The target is an ArsR family transcriptional regulator from Bradyrhizobium.

Target sequence: METERPLETIRQDIGRHEKRKPLFNQYHRQMLDPLRDRDWVSSSKLPDHPGTTLALLRNGWMERRSTGEGVEYRMTEAGLTELSRPR

Starting nanobody, numbered sequentially along the chain: QVQLVESGGGSVQAGGSLRLSCAASGNTDSIREMGWFRQAPGKEREGVAALNWRSGSTYYADSVKGRFTVSLDNAKNTVYLQMNSLKPEDTALYYCAATTVLLAGLSINPSDYDYWGQGTQVTVSA

The two are predicted to dock like this:
């Protein structure tokens, strides 16, 4: 079953203690590089790196959706920002 | 690292109401979405409703839309499912679930959820 989604955009409040940012590393970069078009890509077409995949999703650098045939991933704006930083 | 405990289940006649609660504890700052699911005997677990932890946005399965309302009490880290106009078809074991990964929207697909409560029974008599 494909999930229907209303788009909700609410900016997070500022002035709270920010969590320490995890380091964006070469493994995150390698996973995100093929996603530069910001298109949805089937999980079957990506390297099978569950730890890296989970980290990208938890950090909000990549997002997941379920389809009738499986899962797809797309790089977020935050992920593109990280990928675009000098090394 | 997230623990979920449901409560509020019980027996009610058709047309009645119940409110379920789901108390979250542990690393609750990492929660991105919460969902309510249900499983009737002999059936697959199905999605009922979802809530975005930060924005409060909600999504409902067609079978419950207009009858059920999900809400969040941020101070108590507790999500509620208000169930009105209950039908015998709503009889099931109800679960809350949470995910810490970024989804492309609100999901009522059980496979998108990593943390689950033990469930609370709802029984609706004709």

All structures and binding changes here are computed predictions, unconfirmed by measurement.

## Variant 1

Binder R32, in CDR1, hydrogen-bonds to the backbone of target R58. Does R32K represent a predicted improvement over the starting design, the first reference?

Result: No, a large regression. No reliable pose emerges. Lysine keeps the charge, but may lack the reach and hydrogen-bonding geometry of arginine's guanidinium group.

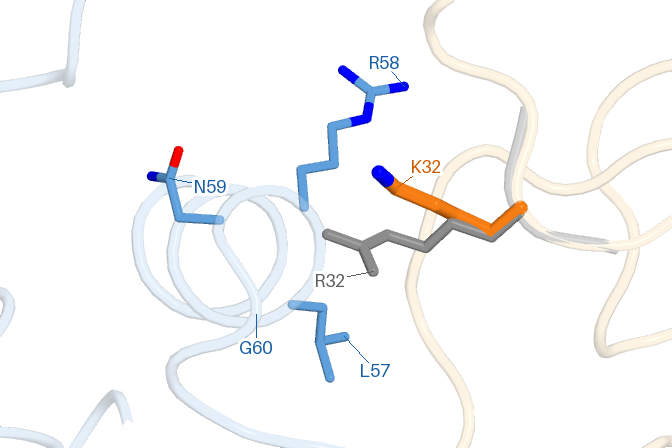
R32K overlaid on the reference pose, with the old side chain gray, the new one orange and target residues L57 to G60 blue. The close-ups each come from a single predicted structure, whose polar contacts are dashed; some don't hold up in repeat predictions, and the text doesn't count them.

## Variant 2

In the binder's CDR3, L102 forms backbone-to-backbone hydrogen bonds with target L57 and R64 and packs against G60 and E63. Binder I108 has no steady contact. Is L102H+I108R predicted to help, hinder or do neither?

Result: A major hindrance. The complex cannot be modelled confidently. A polar ring may fit poorly in leucine's place, though I108R could also contribute.

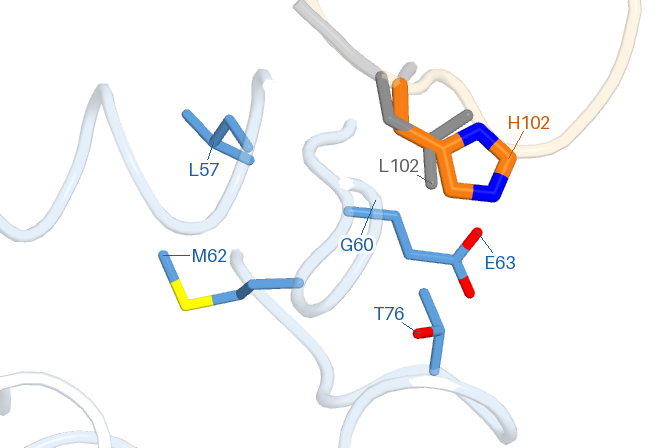
L102H with target L57, G60 and E63.

## Variant 3

Like L102, binder A104 bonds backbone-to-backbone with target R64, and it rests against W40 and E63. Does L102V+A104D do anything to predicted binding?

Result: Yes, it weakens it greatly, leaving no dependable pose. Valine shortens the side chain at 102, while aspartate brings a negative charge near target E63. Either could be responsible.

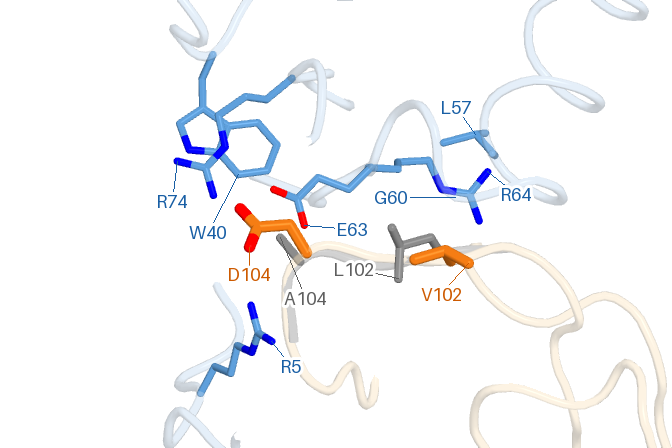
L102V+A104D overlaid on the reference pose, near target W40, E63 and R64.

## Variant 4

Binder V101 packs against target L57, next to L102 and its backbone bonds. Does V101T+L102I improve predicted binding?

Result: No, a severe regression, with no convincing placement. Threonine adds a hydroxyl to a hydrophobic contact, and isoleucine moves a branch closer to the bonded backbone. Their effects cannot be separated.

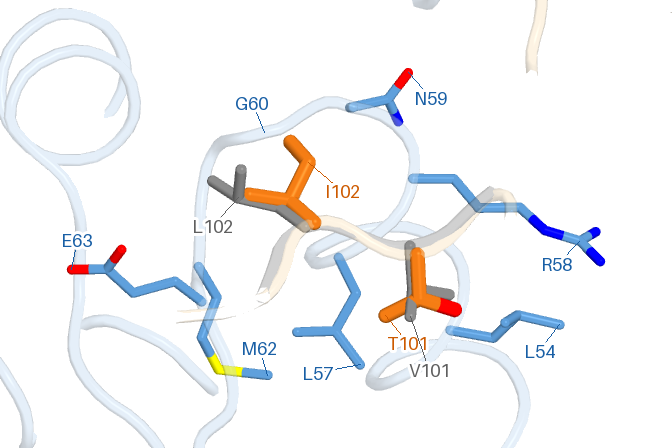
V101T+L102I overlaid on the reference pose, near target L57, G60 and E63.

## Variant 5

Binder S55, in CDR2, makes no steady contact with the target. What is the predicted verdict on S55Q: help, hindrance or neither?

Result: A help, and this variant becomes the reference. The pose shifts, but the longer glutamine finds no lasting partner either, so its contacts do not explain the gain.

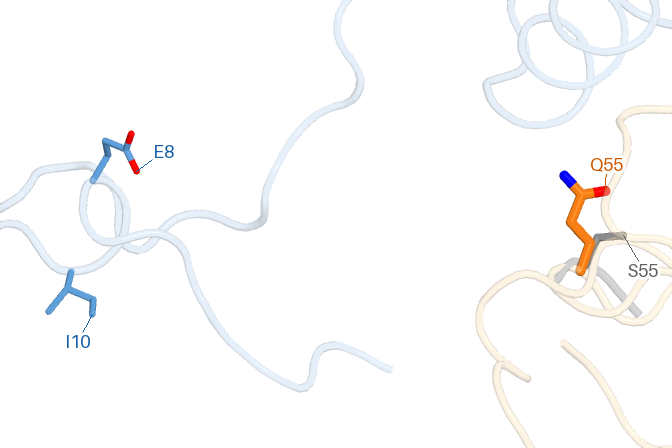
S55Q with target E8 and I10.

## Variant 6

The binder's V101 lies against target L57. Does V101A change predicted binding at all?

Result: Yes, it weakens it sharply. The binder's position becomes uncertain. Alanine lacks valine's two branching methyl groups, which suggests that this hydrophobic contact needs their bulk.

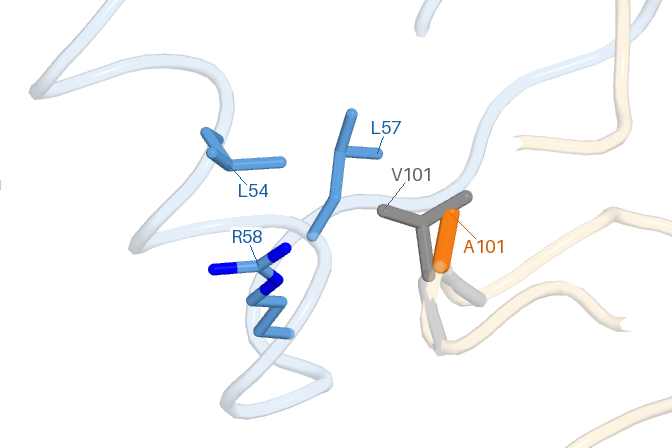
V101A overlaid on the reference pose, near target L54, L57 and R58.

## Variant 7

V101R puts a long, charged side chain at the same contact with target L57. Is it a predicted improvement?

Result: No, a large regression, again without a trustworthy pose. Arginine probably suits a leucine surface poorly and may be repelled by nearby target arginines. Taken with V101A, this points to a need for both the right size and nonpolar character.

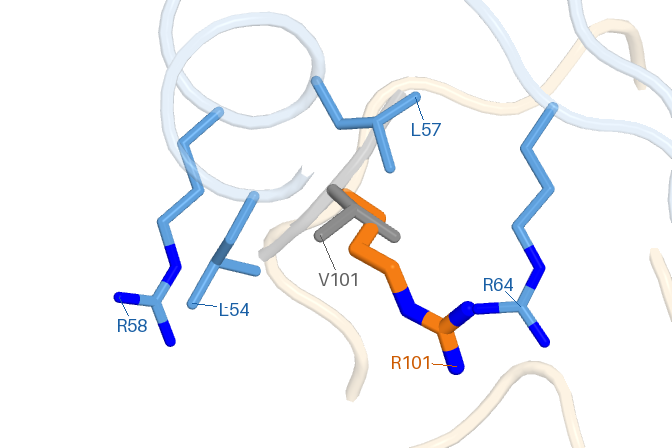
V101R overlaid on the reference pose, near target L57, R58 and R64.

## Variant 8

Binder N109, in CDR3, only grazes target S66. Is N109L expected to help binding, hinder it or do neither?

Result: A help, and N109L joins S55Q in the reference. The pose shifts, yet leucine also just brushes S66. Replacing the polar amide may change how the loop sits, but the contacts give no clear explanation.

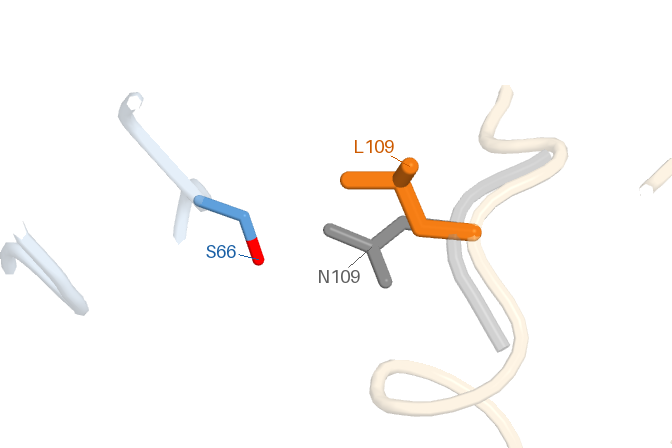
N109L with target S66.

## Variant 9

Neither binder E33, in CDR1, nor G105, in CDR3, touches the target consistently. Does E33D+G105S do anything to predicted binding?

Result: Yes, it strengthens it, and both substitutions enter the reference. Neither new residue gains a steady contact. A shorter acid beside R32 or a less flexible backbone after A104 might support the binding loops, but neither can be credited alone.

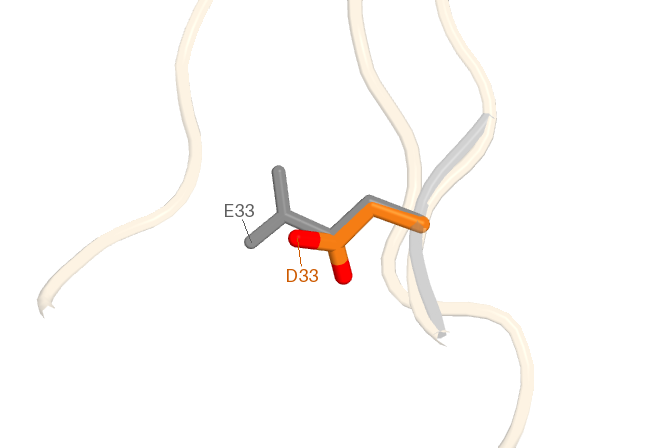
E33D, with the previous binder overlaid on the new pose and no target residue close enough to draw.

## Variant 10

Binder L103 packs against target R64, between the backbone-bonded residues 102 and 104. Does L103I improve predicted binding?

Result: No, a regression. Isoleucine still lies against R64, so the contacts alone do not explain the loss. Its earlier branch point may fit the arginine's hydrocarbon stem less well.

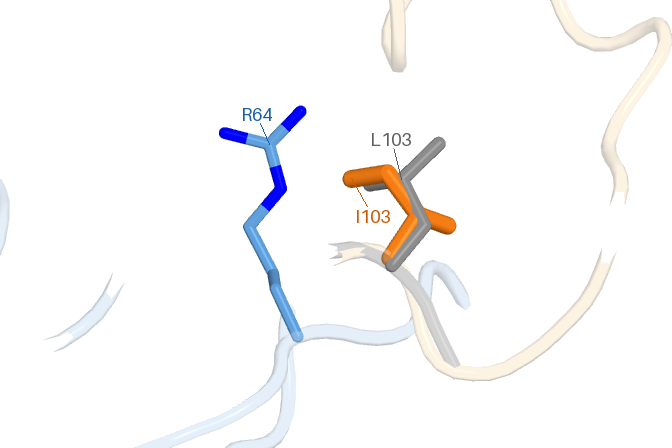
L103I with target R64.

## Variant 11

Binder R32 bonds to the backbone of target R58, while L103 rests on target R64. What is the predicted verdict on R32S+L103W?

Result: A serious hindrance, with no credible pose. Serine is probably too short for arginine's bond, and tryptophan may crowd R64. The R32K outcome suggests that losing R32 could be enough, leaving tryptophan's own effect unknown.

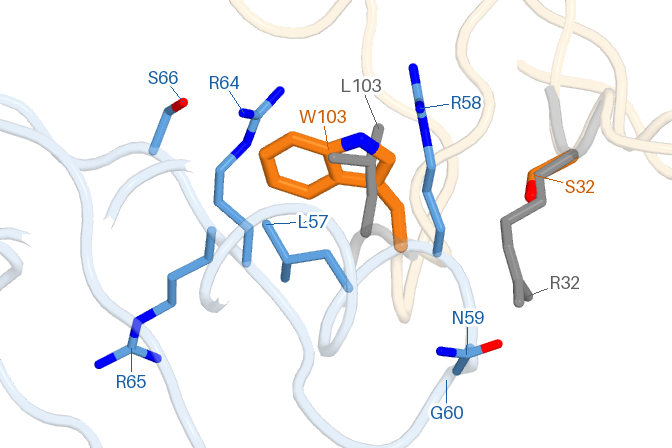
R32S+L103W overlaid on the reference pose, near target R58 and R64.

## Variant 12

R32L+L102I alters the binder's link to the target R58 backbone and the residue packed against target G60 and E63. Does it affect predicted binding?

Result: Yes, it weakens it greatly. No well-defined complex is predicted. Leucine's side chain cannot donate the hydrogen bond that R32 supplies. L102I again has a companion substitution, so its share is unclear.

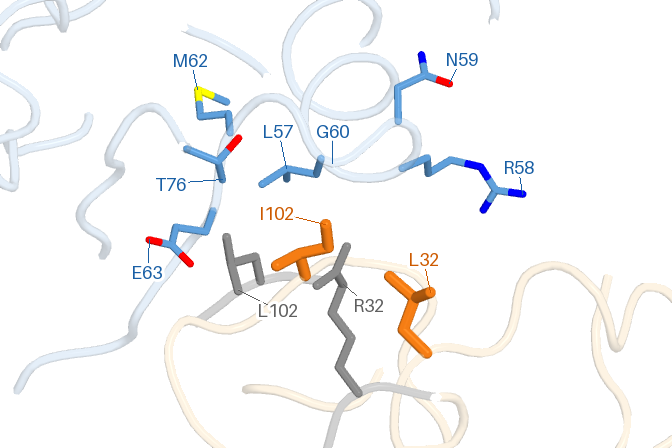
R32L+L102I with target R58, G60 and E63.

## Variant 13

Binder L102 contacts target L57, G60, E63 and R64, and L103 also leans on R64. Is L102K+L103I a predicted improvement?

Result: No, a large regression, without a reliable pose. L103I alone does less harm and keeps its contact, so lysine likely adds to the damage. Even near the acidic E63, a positive charge seems a poor replacement for leucine's packing.

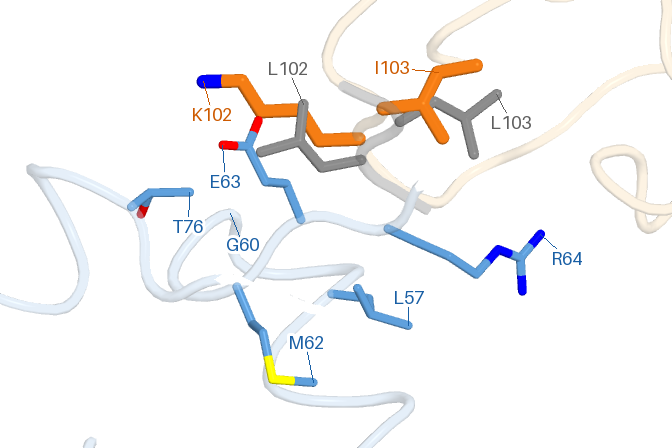
L102K+L103I overlaid on the reference pose, near target G60, E63 and R64.

## Variant 14

Binder L103 lies along target R64, whereas D114, also in CDR3, has no steady target contact. Is L103R+D114F predicted to help, hinder or do neither?

Result: A major hindrance. The model cannot place the binder with confidence. Arginine at 103 would face another positive charge in R64, a plausible cause, although D114F may also disturb the loop.

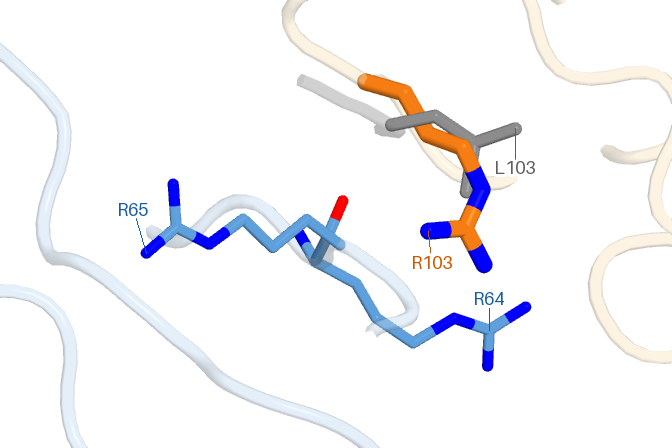
L103R overlaid on the reference pose, near target R64 and R65.

## Variant 15

Binder L102 fits against target G60 and E63 while its backbone bonds to L57 and R64. Does L102Y change predicted binding?

Result: Yes, it weakens it drastically, and the pose is no longer dependable. This substitution isolates position 102. Tyrosine's large ring may not fit while the backbone stays close enough to hydrogen-bond.

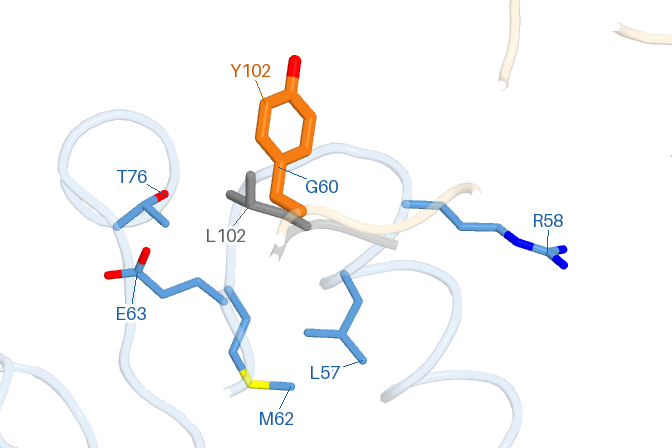
L102Y overlaid on the reference pose, near target L57, G60 and E63.

## Variant 16

Binder D112, in CDR3, forms a salt bridge with target R64 and a hydrogen bond with S66. D114 has no regular partner on the target. Does D112S+D114S improve predicted binding?

Result: No, a severe regression, with no convincing complex. Serine cannot form the salt bridge, making D112S the likelier cause. However, the pair removes two negative charges near an arginine-rich surface, and D114 may matter too.

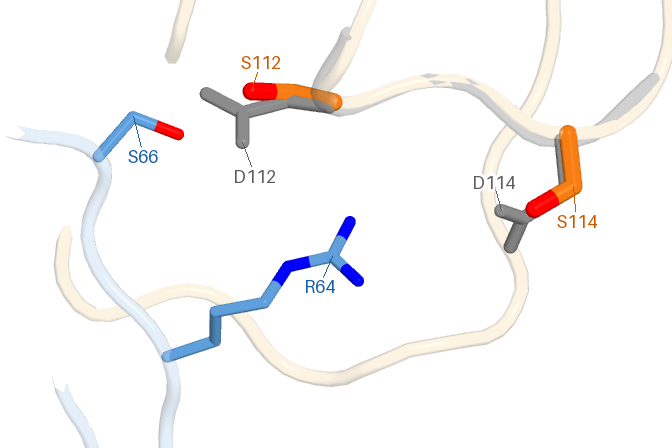
D112S+D114S overlaid on the reference pose, near target R64 and S66.

## Variant 17

Binder L102 combines backbone bonds to target L57 and R64 with packing on G60 and E63. What is the predicted verdict on the smaller, polar L102T?

Result: A hindrance, though milder than L102Y. Threonine keeps both backbone links and the E63 contact, and adds a hydrogen bond to the L57 backbone, but it loses the packing on G60. The extra bond apparently does not make up for leucine's fuller fit.

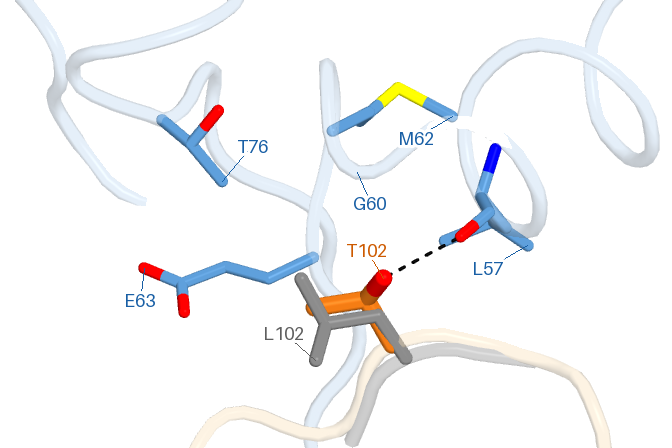
L102T with target L57, G60 and E63.

## The best design

Variant 9, carrying E33D+S55Q+G105S+N109L, is the best overall. It is predicted to bind far better than the starting design, with moderate confidence in the modelled interface.

Final sequence: QVQLVESGGGSVQAGGSLRLSCAASGNTDSIRDMGWFRQAPGKEREGVAALNWRQGSTYYADSVKGRFTVSLDNAKNTVYLQMNSLKPEDTALYYCAATTVLLASLSILPSDYDYWGQGTQVTVSA

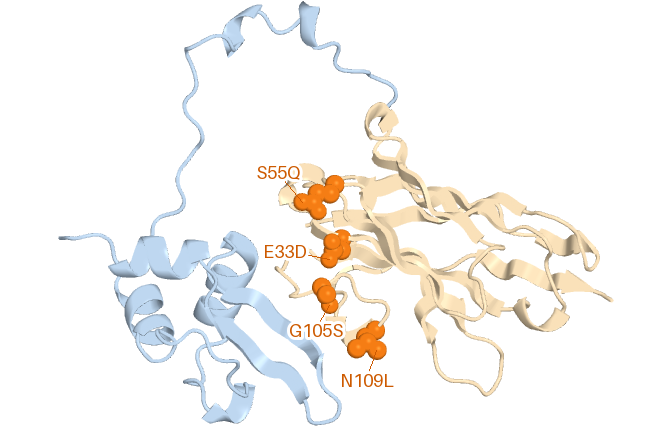
The final complex, with the target pale blue, the binder pale orange and side chains that differ from the start shown as orange spheres.

## What this target wants

The predictions favor a binder whose CDR3 lies across the target's helical L57 and R58 and its strand at E63 to S66. Backbone hydrogen bonds from binder positions 102 and 104 hold this stretch, and closely fitting nonpolar side chains appear to support them. Valine is preferred at 101 against target L57, leucine at 102 against G60 and E63, and leucine at 103 against R64. Alanine at 104 rests on target W40, though it is never varied alone.

Around this core, the models favor arginine at binder position 32 for the target R58 backbone, and aspartate at 112 for R64 and S66. Binder T100 and Y115 also hydrogen-bond to R58 in the final model, but neither is tested.

The predictions argue against shrinking or charging position 101, placing a large ring or a small polar group at 102, and making even the conservative swaps R32K and L103I. Paired substitutions suggest, less firmly, avoiding charge at 102 to 104 and keeping the acid at 112. All the predicted gains come from positions with little or no direct target contact, so the favored approach is to preserve the core and vary the loop residues around it.